The target was GTP cyclohydrolase 1.

Target sequence: MLQCLGEDPTREGLAKTPERYARAILFFTKGYTENPKDVVGNAIFTVDSRELVLVKDIEISSLCEHHLMPFVGKIHIGYIPDGRVLGLSKLARLAEIFARRLQLQERLTQQIANAIQQILEPQGVGVIMEASHMCMVTRGTQKYAAMTTTCCMTGVLQRDGRARDNFYFLLNRR

Starting minibinder sequence: GFEEFYEIALKEVPENLRKSYREMYEMFEEARKRVKGHEHGEEIDKNLMSAFAELSMMMIAAKDNQ

Predicted complex (target, then binder):
């Protein structure tokens, strides 16, 4: 008898779900207001090294631009410097700028690679993203998406199979 | 357009939910402003408006206890 009153938790949950969704949309549009160069700041350092820099297992999430559904996973970012390196924490923050936009996984991967190419002018960039996509389009068909892998290689990592094979070798260790 | 839809839908939203509904509208308008002028922004804006309309119908269907 008590549960028949206007204190129905289902009604409260439904009202809060739209607001939570709107807040998520606001969160995943913050990247439109950020400039990659400002986020990088002065964290670019001159170095003599030309060895591959690889940062693996960066957690990343974004919102699909078509269905406004999240995709969540990991991104792996590497580059071969040509005199300049970026502070390691800034790689993750740079990726977040683009992830906090309404996205497609392939475009997100490409935008991160292109931003690193433009900012550091390295010999090559490699970005690989692995993510699961939430599917909520059809009511009777809620399925967990398989892991989707996207890749963008630039410069020497695009042109030279040996450099690219070494990138994959270091990425896939253990 | 979109503002007219909001004003009409607000009248149908249960009174105890209207504050939350106004806040949701403001958040969607801010997101729409952020995407303006960016690549693919026009198509993304259409998807934002569609999502707002769907959420509006959910809130209109919700019953208040006042």
């Amino acid at each position: 008898m008590l549960q028949c009153l206007g204190e129905d938790p289902t009604r409260e949950g439904l009202a809060k779900t739209p607001e939570r969704y709107a807040r998520a949309i606001l969160f995943f549009t913050k990247g439109y207001t950020e400039n990659p160069k400002d986020v990088v700041g002065n964290a670019i350092f001159t170095v003599d090294s030309r060895e591959l820099v690889l940062v693996k297992d960066i957690e990343i999430s974004s919102l699909c631009e078509h269905h406004l559904m999240p995709f969540v996973g990991k991104i792996h970012i590497g580059y071969i410097p040509d005199g300049r390196v970026l502070g390691l924490s800034k790689l993750a923050r740079l990726a977040e700028i683009f992830a906090r936009r309404l996205q497609l996984q392939e475009r997100l991967t490409q935008q991160i690679a292109n931003a690193i190419q433009q900012i550091l002018e390295p010999q090559g960039v490699g970005v690989i993203m692995e993510a699961s996509h939430m599917c909520m389009v059809t009511r009777g068909t809620q399925k967990y998406a398989a892991m989707t892998t996207t890749c963008c290689m630039t410069g020497v990592l695009q042109r030279d199979g040996r450099a690219r094979d070494n990138f994959y070798f270091l990425l896939n260790r253990r | 357009g979109f503002e007219e839809f909001y004003e009409i839908a607000l009248k149908e939203v249960p009174e105890n939910l209207r504050k939350s509904y106004r806040e949701m509208y403001e958040m969607f308008e801010e997101a729409r402003k952020r995407v303006k002028g960016h690549e693919h922004g026009e198509e993304i804006d259409k998807n934002l408006m569609s999502a707002f309309a769907e959420l509006s119908m959910m809130m209109i269907a919700a019953k208040d206890n006042q």

Every structure and binding outcome described here was computed, and none was measured.

## Variant 1: A31V

In terms of predicted binding, A31V was an improvement over the starting design. Alanine, on binder helix 2, had touched only target T29, whereas valine also reached target I25 and L26, probably filling spare room against this largely nonpolar patch. Elsewhere, binder S20 gained a hydrogen bond to target E19 and binder A51 met target M1, while binder L48 left target I25. This variant became the reference, the best design so far and the basis for further edits.

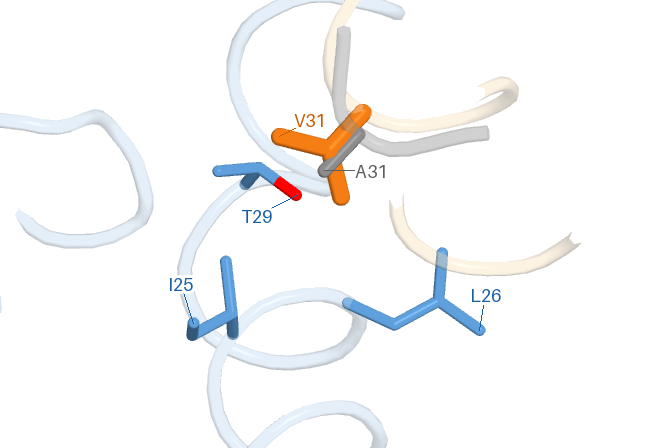
A31V beside target I25, L26 and T29, with the old side chain in gray, the new one in orange and target residues in blue. Here and below, any dashes link polar atoms that lie close in one sampled model; the text follows the consensus of the predictions, so the two can differ.

## Variant 2: S20H and E23K

Following S20H and E23K, both on helix 2, predicted affinity increased. Histidine kept serine's hydrogen bond to target E19. Binder E23 had placed a negative charge near that same glutamate, while lysine only grazed it, suggesting relief of repulsion. In the binder's loop, E39 gained contact with target R107, and H40 a hydrogen bond to target E65. Neither edit could be credited alone, and both were carried forward.

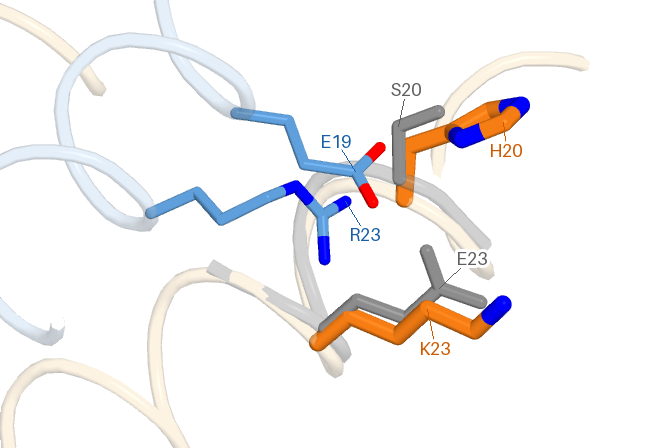
S20H and E23K with target E19 and R23.

## Variant 3: K23Y and E39D

For K23Y with E39D, the computed verdict was a strong destabilization of binding. Binder K23 had brushed target E19, and binder E39 had rested against target R107. With a bulky ring on helix 2 and a shorter acid in the loop, the binder could not be placed reliably, leaving no contacts to explain the loss. The reference was retained.

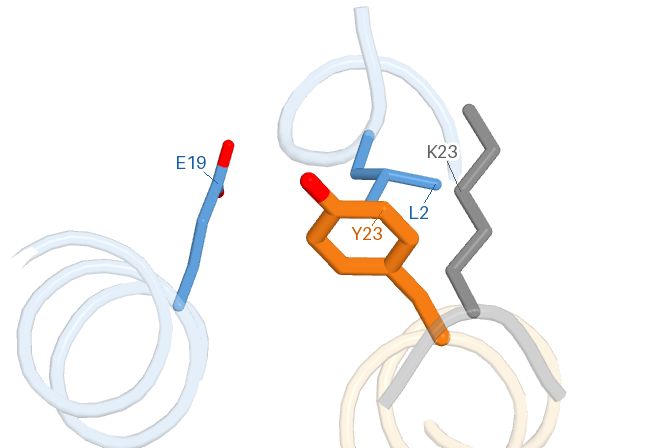
K23Y with target L2 and E19.

## Variant 4: L55D

When L55D was introduced into helix 3, binding was predicted to weaken sharply. Aspartate still lay against target P18 and Y21, as leucine had, but a carboxylate is costly to remove from water, and these rings probably offered little in return. The binder's loop also lost the contacts of E39 with target R107 and of H40 with target E65. Leucine was kept.

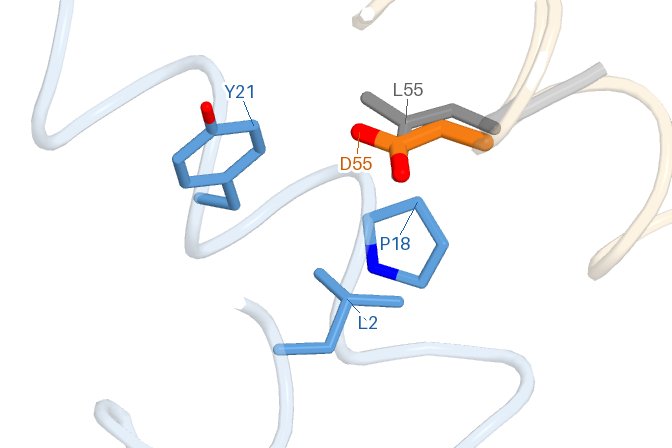
L55D with target L2, P18 and Y21.

## Variant 5: K23R

In modelled binding, K23R was neither a gain nor a loss relative to the reference. Arginine reached from helix 2 to lie against target E19, which lysine had only skimmed. Both side chains are positive, so the closer contact apparently added little. Lysine stayed.

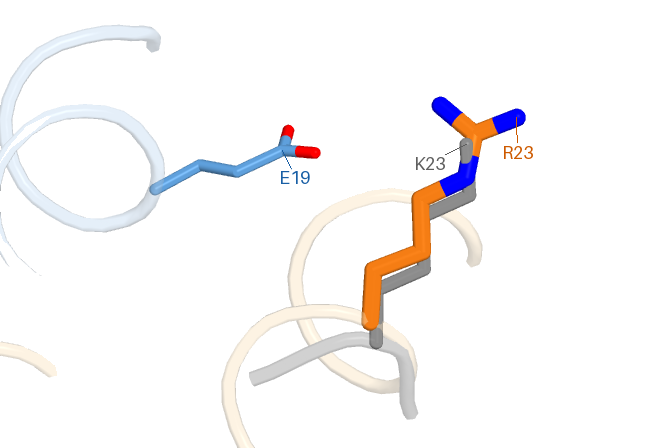
K23R with target E19.

## Variant 6: E39L and E43W

Following E39L and E43W, predicted affinity decreased greatly. On helix 3, tryptophan lay against target E65 and H66, where glutamate had scarcely reached the latter. In the loop, however, leucine made only glancing contact with target R107 and offered it no opposite charge, and binder H40 lost its hydrogen bonds to target E65 and R107. These polar losses may have outweighed the added packing. Both edits were dropped.

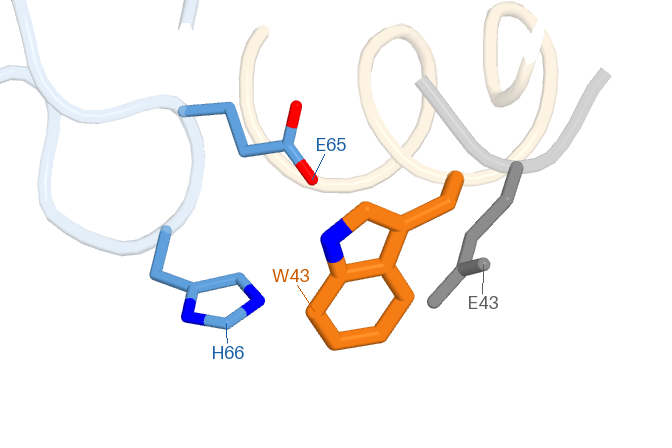
E43W with target E65 and H66.

## Variant 7: R34Y and H38V

The pair R34Y and H38V was computed to be strongly destabilizing for binding. Binder R34, on helix 2, had hydrogen-bonded to the target's L26 backbone and T29 while lying along both residues and target Y32 and T33. Binder H38, in the loop, had also touched target Y32. No dependable complex emerged, so the cause remained uncertain, although tyrosine would be unlikely to reproduce arginine's hydrogen bonds. The reference stood.

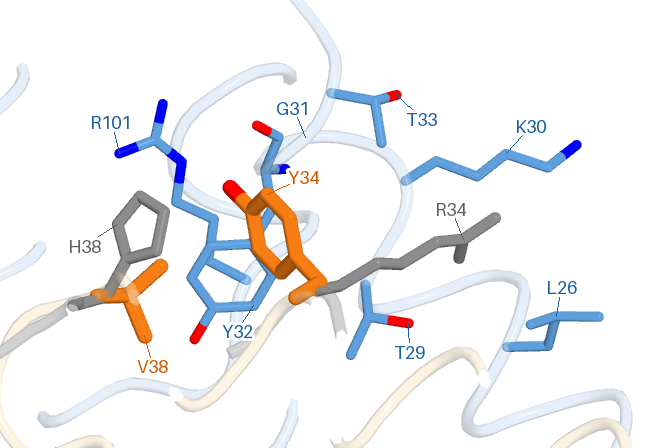
R34Y and H38V, with the variant laid onto the earlier design's pose, near target L26, T29, Y32 and T33.

## Variant 8: I44V

With I44V in helix 3, binding was expected to weaken. Valine, one carbon smaller, touched target E65 and L102 just as isoleucine had. The neighboring loop changed, however: binder H40 lost its hydrogen bond and packing with target E65, and binder E39 left target R107. New packing of binder H40 against target R107 and binder K23 against target E19 apparently did not compensate. Isoleucine, which may have helped to seat the loop, was retained.

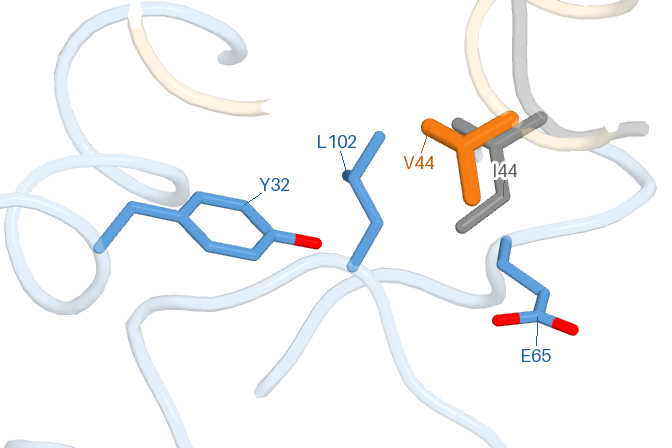
I44V with target Y32, E65 and L102.

## Variant 9: H38K and H40D

The loop edits H38K and H40D brought neither a gain nor a loss in predicted binding. Lysine preserved the contact with target Y32. Binder H40 had hydrogen-bonded to target E65 and R107, whereas aspartate formed a salt bridge with the arginine but set its negative charge near the glutamate. Attraction and repulsion plausibly cancelled. Neither edit was adopted.

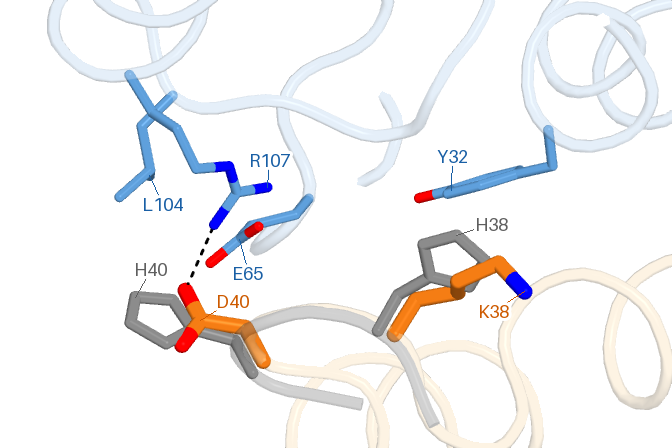
H38K and H40D with target Y32, E65, L104 and R107.

## Variant 10: V35M and M58A

After V35M and M58A, computed affinity fell steeply. On helix 2, methionine kept valine's contact with target Y32 and added target L102. On helix 3, binder M58 had lain against target T17 and P18, but alanine only brushed target L2 and P18. Binder R34 also lost its packing with target T29, binder E39 its contact with target R107, and binder H40 its hydrogen bond to target E65. Crowding at one site or a gap at the other could have been responsible, and both edits were discarded.

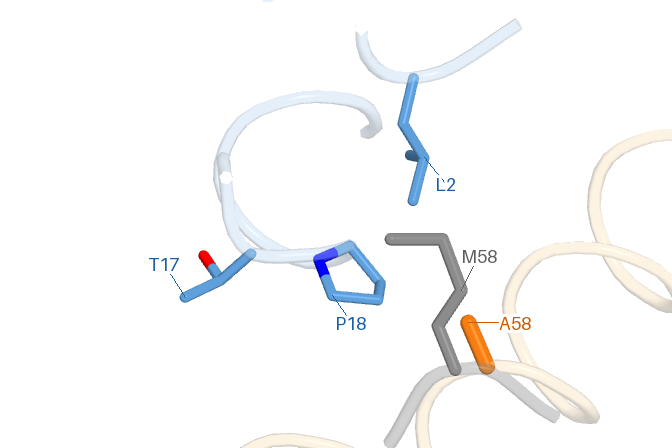
M58A with target L2, T17 and P18.

## Variant 11: F28I and A51L

In terms of modelled binding, F28I with A51L was an improvement over the reference. On helix 2, isoleucine kept phenylalanine's contact with target A22 but gave up target I25. On helix 3, alanine had hardly reached target L68, whereas leucine settled against both target Y21 and L68. This added hydrophobic packing was a plausible source of the gain, though neither edit was tested alone. Both entered the reference.

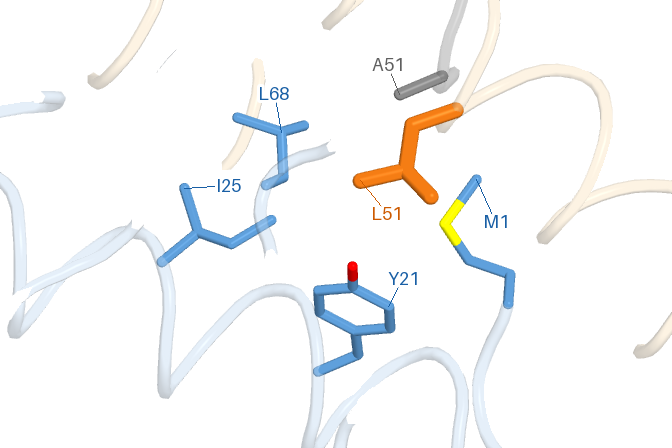
A51L with target M1, Y21, I25 and L68.

## Variant 12: H20Y and R34D

When H20Y and R34D were introduced into helix 2, binding was predicted to weaken greatly. Binder H20 had hydrogen-bonded to target E19, and binder R34 to the target's L26 backbone and T29. Aspartate lacks arginine's reach and hydrogen-bond donors, but no trustworthy binding arrangement was found, and the effects of the two edits could not be separated. The reference was unchanged.

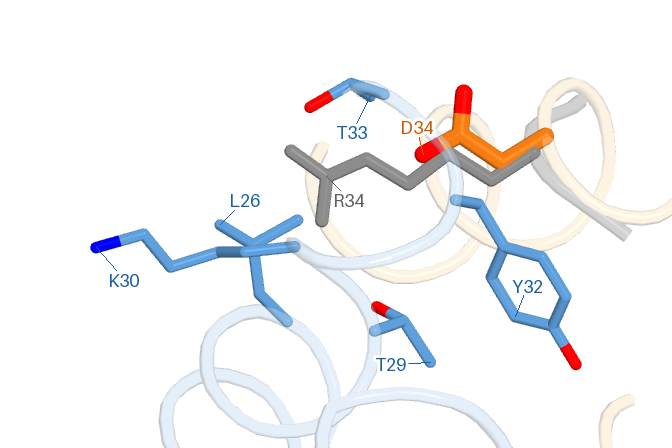
R34D, with the variant laid onto the earlier design's pose, near target L26, T29, Y32 and T33.

## Variant 13: E39R and E54P

For predicted binding, E39R with E54P was a large step backward. In the reference, binder E39 formed a salt bridge with target R107. Arginine reversed that loop charge and made no lasting contact, and binder H40 lost its hold on target E65. Binder position 54 had no consistent partner before or after, but proline could have distorted helix 3, where M58 and A62 gained contacts with target T17 and L14, respectively. Neither edit was kept.

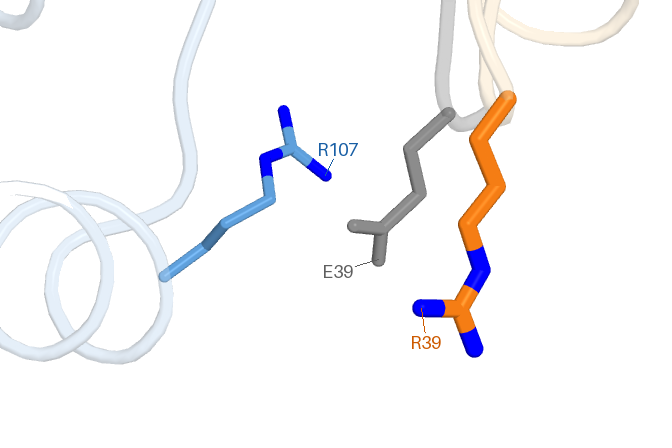
E39R with target R107.

## Variant 14: N65D and Q66M

Following N65D and Q66M at the binder's C-terminus, predicted affinity was maintained. Aspartate kept asparagine's contact with target R11 and added a backbone hydrogen bond to it, while methionine, like glutamine, only grazed that arginine. Helix ends often fray, which may explain why the extra bond made little difference. The reference was retained.

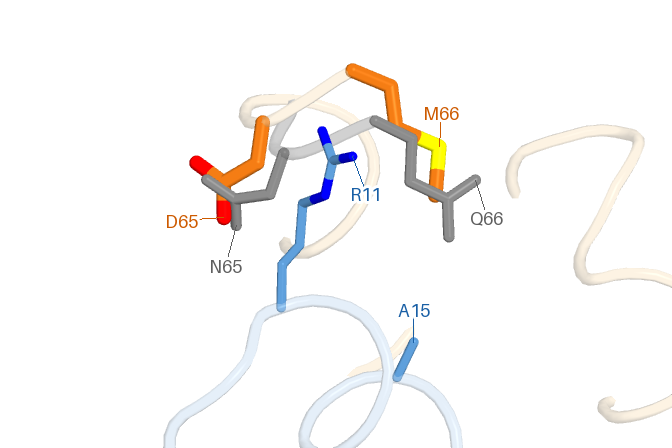
N65D and Q66M with target R11 and A15.

## Variant 15: N65E

The computed verdict on N65E was neutral for binding. Asparagine, at the end of helix 3, had leaned on target R11, whereas glutamate found no stable partner. That contact therefore seemed dispensable. The edit was not carried forward.

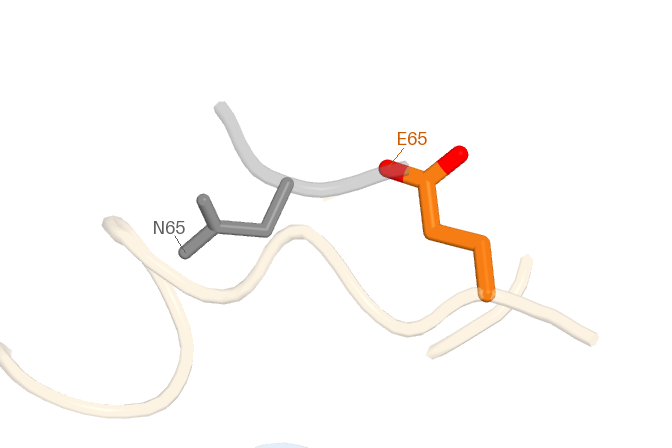
N65E, with the old binder laid onto the new pose and no target residue close enough to be drawn.

## Variant 16: I44V and L51D

With I44V and L51D in helix 3, binding was expected to weaken severely. Binder I44 had touched target E65 and L102, and binder L51 target Y21 and L68, but the variant could not be positioned with confidence. I44V alone had caused a smaller loss in an earlier reference, suggesting that a charge facing the hydrophobic patch added to the damage. Both edits were rejected.

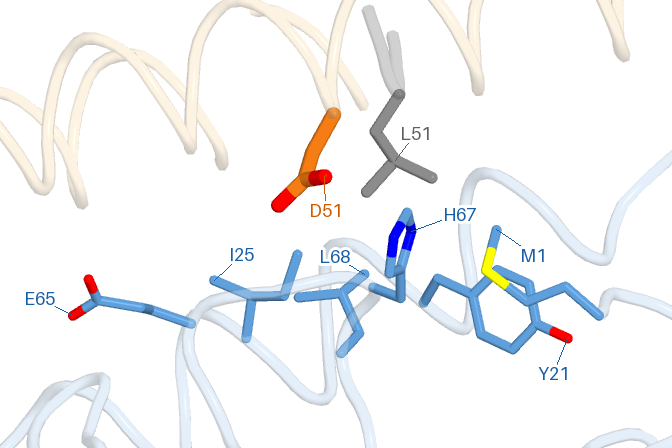
L51D with nearby target residues, including Y21, I25 and L68.

## Variant 17: I28T and L55N

In modelled binding, I28T with L55N was a large step backward from the reference. Binder I28, on helix 2, had met target A22, and binder L55, on helix 3, had covered target P18 and Y21. Neither polar replacement held a contact, and binder M24 also lost target A22. This surface probably needed nonpolar partners, although each edit's share was unknown. Neither was adopted.

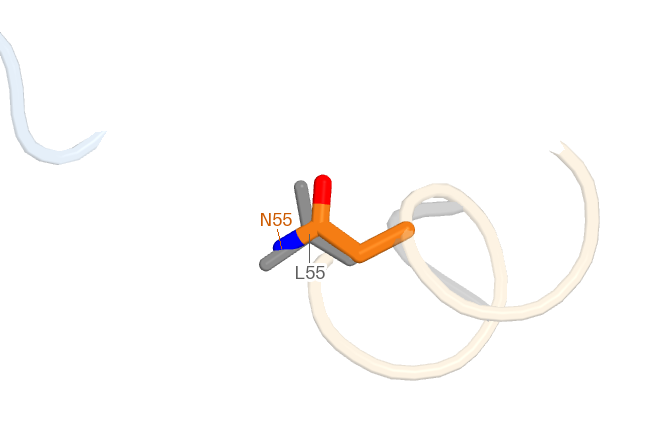
L55N, with the old binder laid onto the new pose and no target residue near enough to be drawn.

## The resulting design

The best design was variant 11, which carried S20H, E23K, F28I, A31V and A51L. It was predicted to bind far better than the starting design, and its interface was modelled with confidence.

Final sequence: GFEEFYEIALKEVPENLRKHYRKMYEMIEEVRKRVKGHEHGEEIDKNLMSLFAELSMMMIAAKDNQ

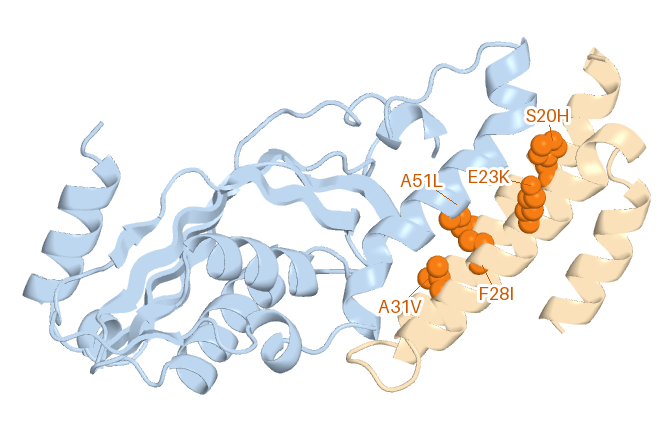
The whole final complex, with the target in pale blue, the binder in pale orange and side chains that differ from the start as orange spheres.

The predictions favored a nonpolar face spanning binder helices 2 and 3. On helix 2, M24, M27, I28 and V31 followed the target helix from P18 to T29, and valine at 31 was the only gain traced to a single edit. On helix 3, the preferred residues were isoleucine at 44 against target E65 and L102, and leucines at 51 and 55 against the surface formed by target P18, Y21 and L68. A long side chain at binder position 58 may also have mattered.

Around this face, the predictions favored polar groups matched to their neighbors, though the evidence came mostly from paired edits. Near target E19, they favored a hydrogen-bonding residue at binder position 20 and lysine or arginine at 23. Further along, they favored binder R34 for target L26 and T29, binder E39 for target R107, and a residue at binder position 40 able to engage target E65 or R107. Edits at the binder's C-terminus made little difference. The changes to avoid, as modelled, were charged or polar groups in the nonpolar face, a shorter side chain at 44, and probably replacement of binder R34 or E39 or a proline within helix 3.